Fitting a minibinder to phosphoglycolate phosphatase

This site on phosphoglycolate phosphatase from Pacificimonas poses a mixed chemical problem. Small nonpolar side chains lie beside acidic ones and exposed backbone, so a binder must cover greasy surface without stranding polar groups away from water. The effects on binding described here may be plausible, but structures and outcomes alike are computed, not measured.

Target sequence: MPETPRPSVCFDLDGTLVDTAPDLAAAMNAVLDHFGRPHVETDRVRDMVGHGARRTIEKGLALTGGGSERMLDEGVPVFLDHYARNICVGSRPWPGVEAALDALAEDALLSVCTNKPAALARDLIQALGWAPRFAAILGADSLDVKKPDPRHLTETIVGAGGDPRRAVYVGDSSVDSRAAAAARIPFILFRPGYLDCPAEELETAAVIDRFDELRPALHVAAPSIWSTSGAPT

Starting binder: SNVDELEPIFRHLFRQMRQQPDNDPEEIEAGEREFERILNDPDLTDEEKARELERLFRRMRRLLRRYQRRRRRRLRRRRRRRRRR

Predicted structure:
Amino acid sequence: MPETPRPSVCFDLDGTLVDTAPDLAAAMNAVLDHFGRPHVETDRVRDMVGHGARRTIEKGLALTGGGSERMLDEGVPVFLDHYARNICVGSRPWPGVEAALDALAEDALLSVCTNKPAALARDLIQALGWAPRFAAILGADSLDVKKPDPRHLTETIVGAGGDPRRAVYVGDSSVDSRAAAAARIPFILFRPGYLDCPAEELETAAVIDRFDELRPALHVAAPSIWSTSGAPT
Amino acid sequence: SNVDELEPIFRHLFRQMRQQPDNDPEEIEAGEREFERILNDPDLTDEEKARELERLFRRMRRLLRRYQRRRRRRLRRRRRRRRRR
Repeated sequence: MPETPRPSVCFDLDGTLVDTAPDLAAAMNAVLDHFGRPHVETDRVRDMVGHGARRTIEKGLALTGGGSERMLDEGVPVFLDHYARNICVGSRPWPGVEAALDALAEDALLSVCTNKPAALARDLIQALGWAPRFAAILGADSLDVKKPDPRHLTETIVGAGGDPRRAVYVGDSSVDSRAAAAARIPFILFRPGYLDCPAEELETAAVIDRFDELRPALHVAAPSIWSTSGAPT
Repeated sequence: SNVDELEPIFRHLFRQMRQQPDNDPEEIEAGEREFERILNDPDLTDEEKARELERLFRRMRRLLRRYQRRRRRRLRRRRRRRRRR
């Protein structure tokens, strides 16, 4: 009898596993300092993240007097350099994430699929001491495509040694939902993250507000993959 | 222990169903009453409870999928109206 492959749980990073907004805001404010602009509050930056540094800077410049392509070209290196030097100053895991990852490690292959540049994602994960937790980490530049393209998600799962047909994706935004839907992978929304539209507009298999809800949510989202032990036939 | 594993799954499932904009509260309430009845039935063994709860779980999950399909239909109609405008 062949063994059933281990299920996969794949995660977004920013706004799903880690509240990275404080350090992203510091990097945005370094760009604003470079251009002599007023700073933005971290809570405003939470509304700007998830689509990459250039888009985040574009929004920050628009809020503080307007921007140009030349300012974006100049600002992106400033943002990335500041962020690389300050990768985990204010960033903290969301409550319950570490316990949830530890509990899942017995049962599942864990991986990260993020639109953060791969080197920065690895640096953050290393700073948190999380490198052993994940069998694969694919960033924005790991492939010729990225989320919402489903290949970003399916290649991450395959790279971790998993089967995309036995996987669940956990994320916090419409980009995550679209990638999962296109890949035909059940999507769990972490609602407290950096949500870019009303949660009810997203295609989701389950929604969690806390990470201690993740295990029950896996059973709801993917019951053919995540069954209770000893379930009657 | 099988029943113990199912209880938090059901509580999460009912919460998900209530969060759907196109839910039917009477269907959800009926499911919740049936869940409580099975869970608290003194005449059922844990094995019997688990079996009945698995049947209820499949039924309630079908309702959740139906609510989600209603939501998707509504979203597609909104997209068509926006394109016409």

The binder has 85 residues, and every residue numbered above that belongs to the target. From binder helix 1, I9, H12 and L13 rest against the target helix carrying P216, H219 and V220. R15 pairs with E213, and Q16 reaches a target strand at A206 and V207. Helix 3 places F57 and R61 near V220 and P223, then runs toward E200 and E201. This design is the first baseline.

The variant with L13K and E54F is predicted to destabilize the complex greatly. In the baseline, L13 lies against V220 and E54, in helix 3, grazes T228. The variant cannot be placed reliably, so its contacts are unknown. Burying a lysine's charge against valine is a likely cost, but neither replacement is tested alone.

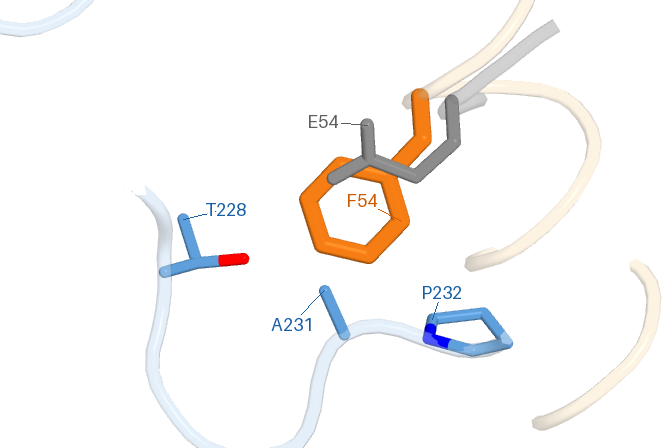
E54F is shown near T228, A231 and P232, with the variant laid onto the baseline pose, the old side chain gray, the new one orange and target residues blue. In every panel, a dashed line is a polar contact in that particular model; a bond that most other predictions lack is treated as absent in the text.

Combining N2L with A50N leaves predicted binding about the same. Loop residue 2 trades a glancing contact with S229 for one with G230, and position 50 in helix 3 has no lasting contact in either form. Neither replacement is kept.

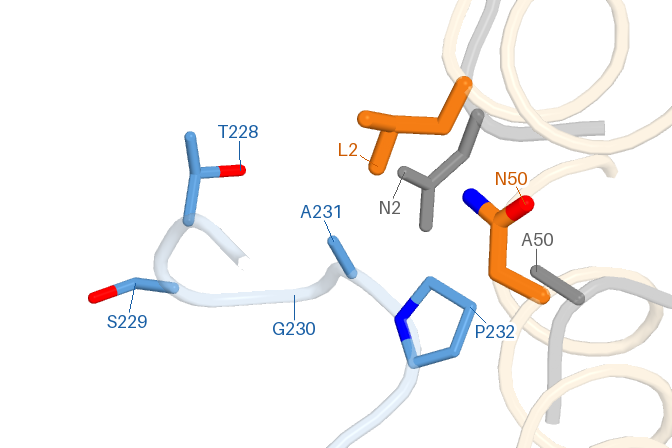
N2L and A50N appear with target residues T228 through P232.

Q16N is predicted to impair binding. Asparagine keeps the hydrogen bond to the V207 backbone and the packing on A206, but loses the packing on V207. Being a methylene shorter, it probably covers the strand less well, and Q16 stays.

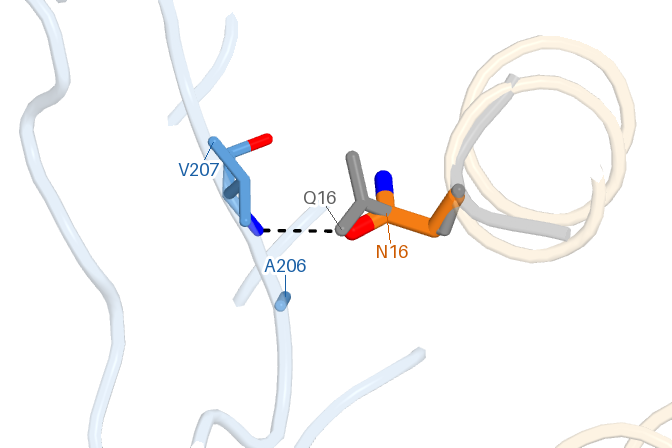
Q16N is shown beside target residues A206 and V207.

With Q16R and A50S, the modelled interaction gets much weaker. Where glutamine fits against A206 and V207, the variant finds no dependable arrangement. Position 50 has already tolerated a change, so suspicion falls on placing a long, charged arginine over nonpolar residues, though the pair does not isolate it.

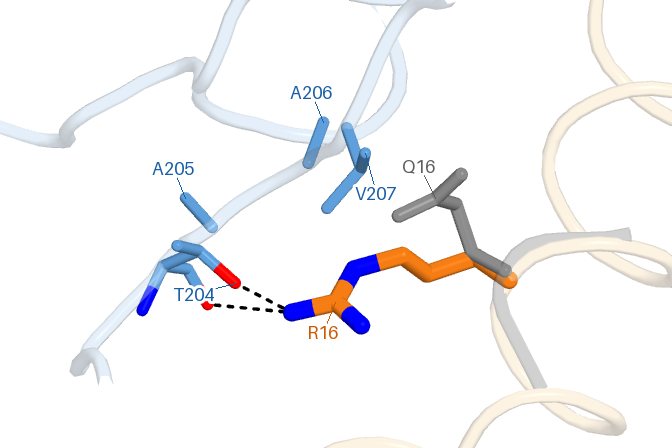
Q16R is shown with target residues T204 through V207.

N2V makes no real difference to predicted binding. Valine settles against S229, which asparagine only brushes, but this contact from the end of the binder chain seems to be worth little. The baseline stands.

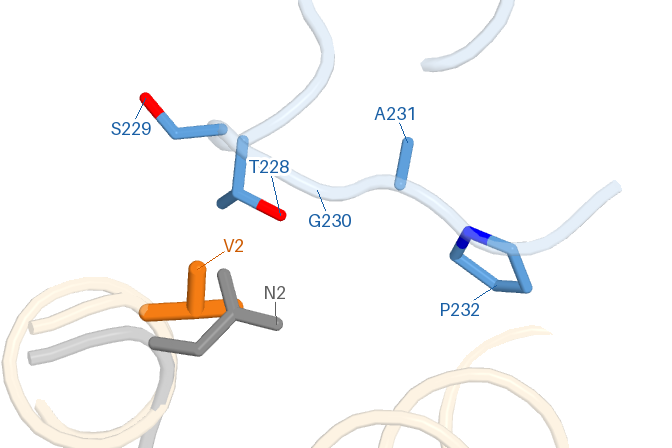
N2V appears near target residues T228 through P232.

R15K is predicted to stabilize the complex. Arginine forms a salt bridge with E213, whereas lysine bridges to both D209 and E213. Engaging these carboxylates together plausibly outweighs the repulsion from nearby target R191. Binder F57 also gains packing on T228, and K15 enters the baseline.

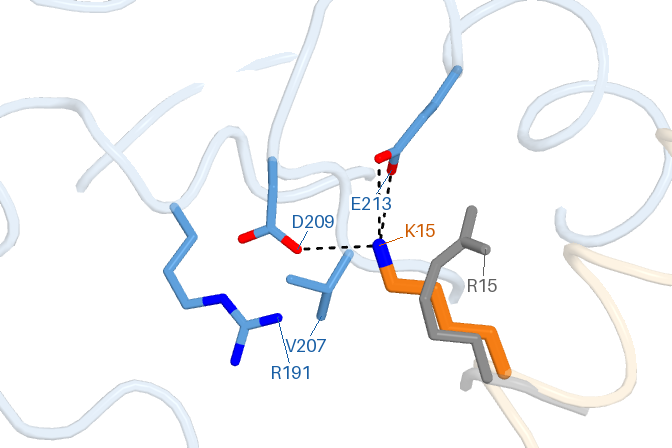
R15K is shown among target residues R191, V207, D209 and E213.

P8Y, in helix 1, is predicted to impair binding severely. Proline just grazes P216, while tyrosine packs against it and hydrogen bonds to the D212 backbone. These gains do not explain the loss, a reminder that added contacts need not make a better design. P8 stays.

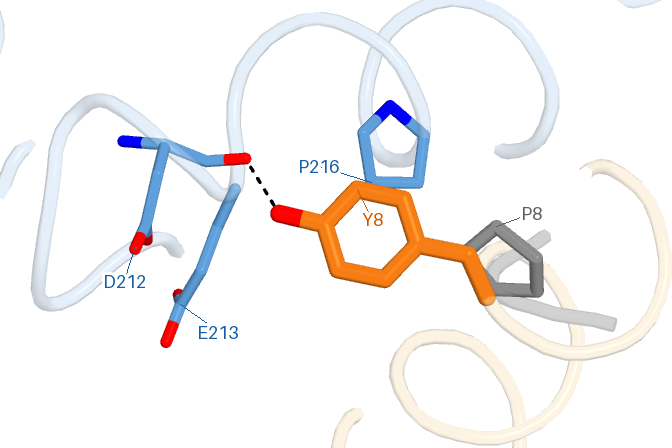
P8Y is shown with target residues D212, E213 and P216.

With E54P and R76E, the modelled interaction hardly changes. Position 54 still skims T228, and position 76, farther along helix 3, has no persistent partner before or after. Proline usually strains a helix, but no net penalty shows here. Neither replacement is adopted.

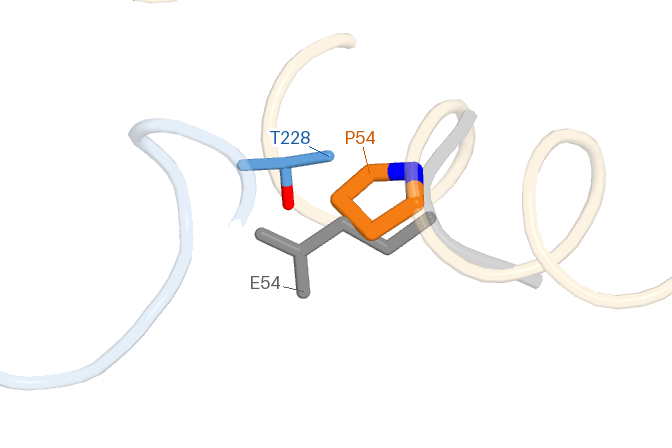
E54P appears beside target residue T228.

R76Q leaves the predicted stability of the complex essentially unchanged. Neither side chain holds a contact with the target, which may be why positive, negative and neutral residues all seem acceptable here. R76 remains.

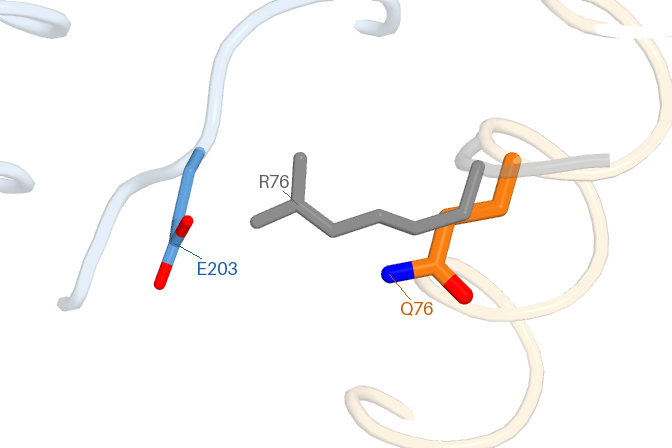
R76Q is shown with target residue E203.

F57K is predicted to destabilize the complex sharply. The ring, which meets V220 and P223 in the starting design, rests on T228 in the baseline, and lysine scarcely reaches that threonine. A flexible, charged chain is probably a poor substitute for a broad nonpolar face, so F57 stays.

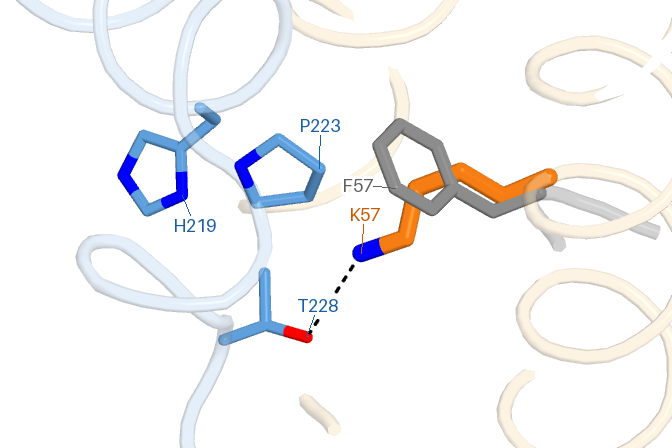
F57K is shown with target residues H219, P223 and T228.

With Q16F, the modelled interaction gets stronger. Phenylalanine gives up the hydrogen bond to V207 but spreads over A205 as well as A206 and V207. Elsewhere, binder H12 gains packing on I208 and E213, while R71 loses its packing on E200 and a bond to the A199 backbone. Read alongside Q16N, this suggests that covering the strand matters more than the amide's hydrogen bond. F16 joins the baseline.

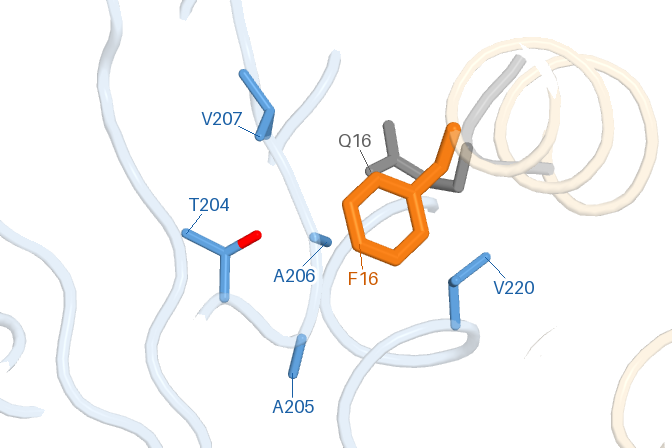
Q16F appears with target residues T204 through V207 and V220.

N2H has little effect on predicted binding. Neither asparagine nor histidine engages the target consistently in this baseline. Binder E54 picks up packing on T228 and S229 without evident benefit, and N2 is retained.

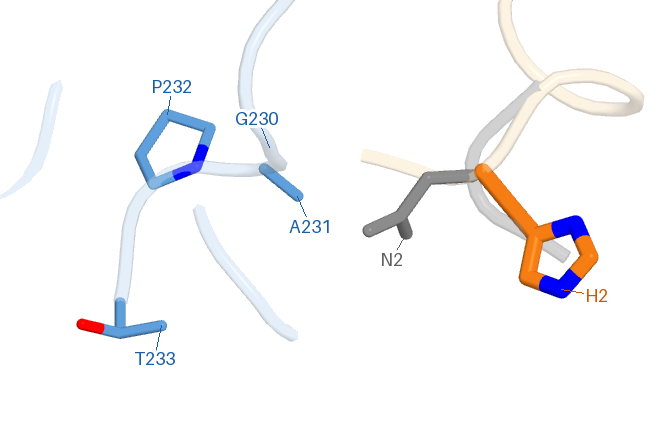
N2H is shown near target residues G230 through T233.

Together, F16Y and R72H leave the modelled interaction about as strong as before. Tyrosine preserves the ring's packing and adds hydrogen bonding to T204, including its backbone. In helix 3, however, H72 loses arginine's salt bridge with E203, and Q68 loses its own bond to the T204 backbone. Gains and losses may cancel, or each may be small. The baseline is unchanged.

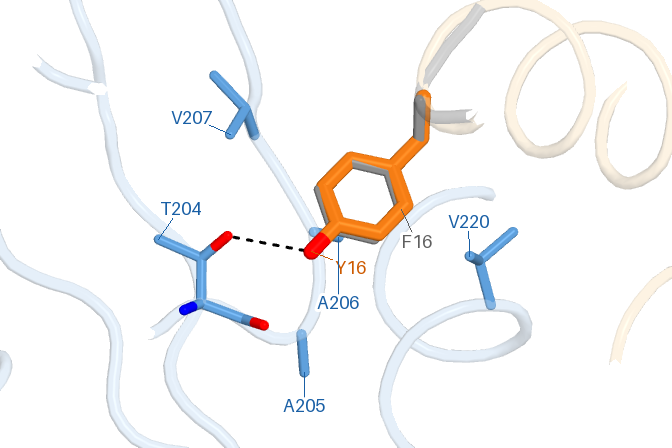
F16Y is shown with target residues T204 through V207 and V220.

H12W is predicted to impair binding. Histidine bonds to the V207 backbone and nestles among I208, E213, P216, A217 and V220. Tryptophan adds packing on A206 and a hydrogen bond to E213 but lets go of V207 and I208. Among other shifts, binder K15 loses its salt bridge with D209. The double ring may be too bulky to sit here without disturbing its neighbours, and it is not kept.

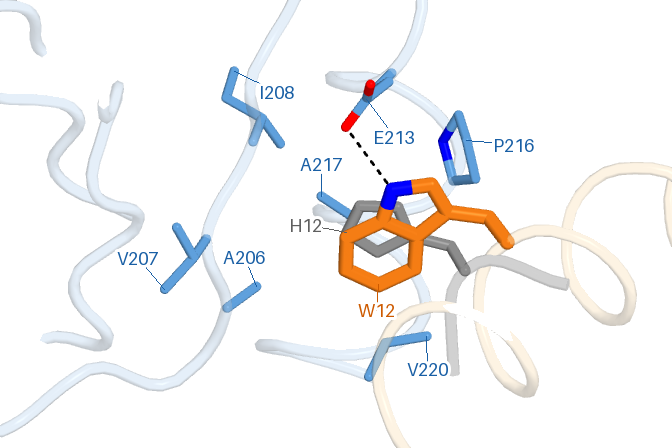
H12W appears among target residues A206, V207, I208, E213, P216, A217 and V220.

The pairing of H12F with R71Q is predicted to improve binding. Phenylalanine forfeits histidine's backbone hydrogen bond, yet keeps all its packing partners and adds A206 and V207. In helix 3, Q71 still bonds to the backbone of E200 but no longer to that of L202. Binder F57 regains V220, K15 is no longer close to R191, and R72 loses its salt bridge with E203. A single nonpolar ring fitting between the target's strand and helix is an attractive explanation, although the credit cannot be divided. Both replacements pass into the baseline.

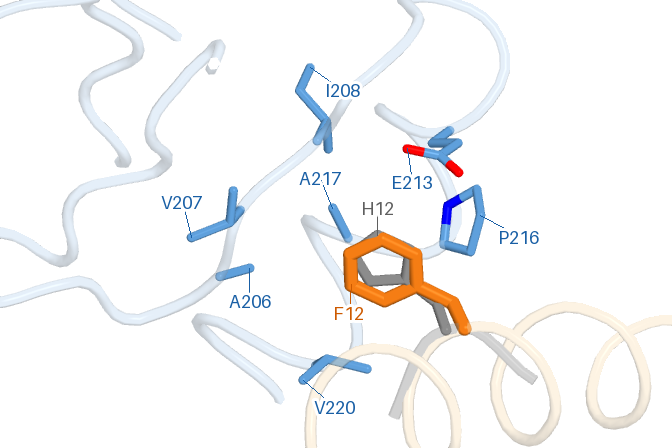
H12F appears among target residues A206, V207, I208, E213, P216, A217 and V220.

I9L makes the modelled interaction far weaker. Leucine still meets P216 and H219 and also reaches T228, but the surrounding packing rearranges. L13 and F57 both lose V220, and F57 leaves P223. New contacts from F16 to V220 and from F57 to H219 apparently do not compensate. Since leucine and isoleucine are isomers, the position of the branch seems to matter, and I9 stays.

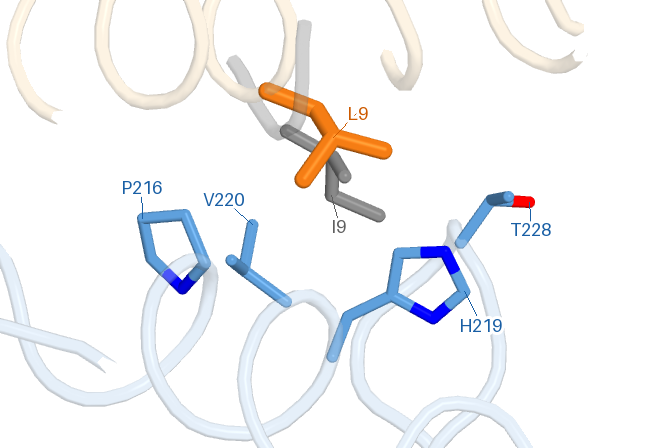
I9L is shown with target residues P216, H219, V220 and T228.

P8I is predicted to leave binding much as it is. Isoleucine makes fuller contact with P216 than proline does, to no clear advantage, and is not adopted. Position 8 may accept a moderate side chain more readily than a large tyrosine, though the two are tested on different baselines.

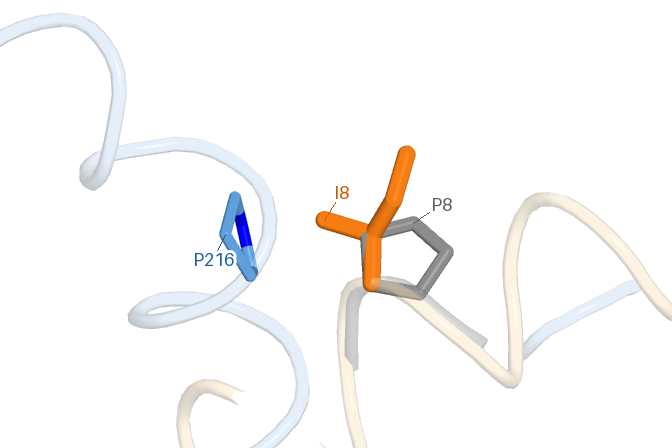
P8I appears beside target residue P216.

With L75I, the predicted stability of the complex holds steady. Leucine in helix 3 leans on E201, whereas isoleucine only brushes E200, suggesting that this peripheral packing contributes little. L75 is retained.

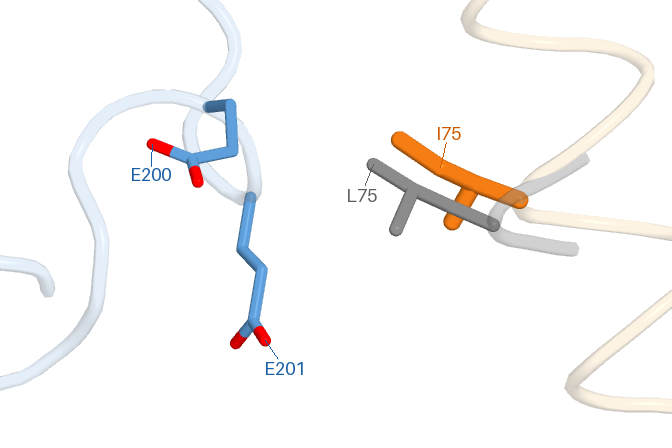
L75I is shown with target residues E200 and E201.

The best design carries H12F, R15K, Q16F and R71Q. It is predicted to bind far better than the starting design, and its interface is modelled with confidence.

Final sequence: SNVDELEPIFRFLFKFMRQQPDNDPEEIEAGEREFERILNDPDLTDEEKARELERLFRRMRRLLRRYQRRQRRRLRRRRRRRRRR

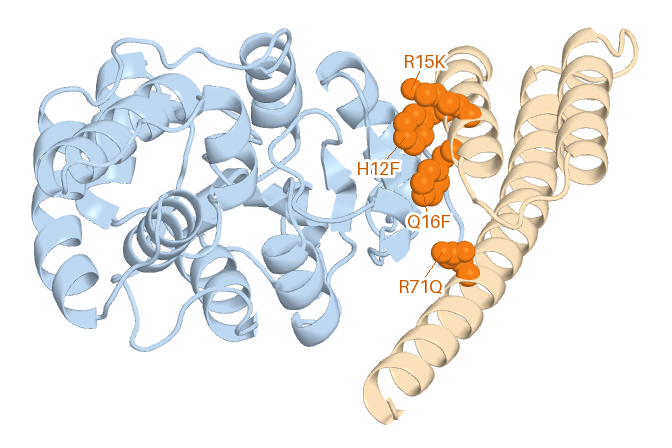
The whole final complex shows the target in pale blue and the binder in pale orange, with side chains that differ from the start as orange spheres.

The predictions favor a closely fitted nonpolar centre. Phenylalanine at binder position 12 spans the target's strand and helix, an aromatic ring at 16 covers A205 through V207, and I9, L13 and F57 cover the surface from P216 to P223. Around that centre, the favored design has lysine at 15 facing D209 and E213, Q19 bonding to R191, and R61, Q68 and Q71 bonding to target backbone. Positions 2, 50, 75 and 76 appear tolerant of the replacements tried. The predictions argue against charge at 57 and probably at 13 and 16, a shorter side chain at 16, tyrosine at 8, tryptophan at 12, and even a shift in branching at 9.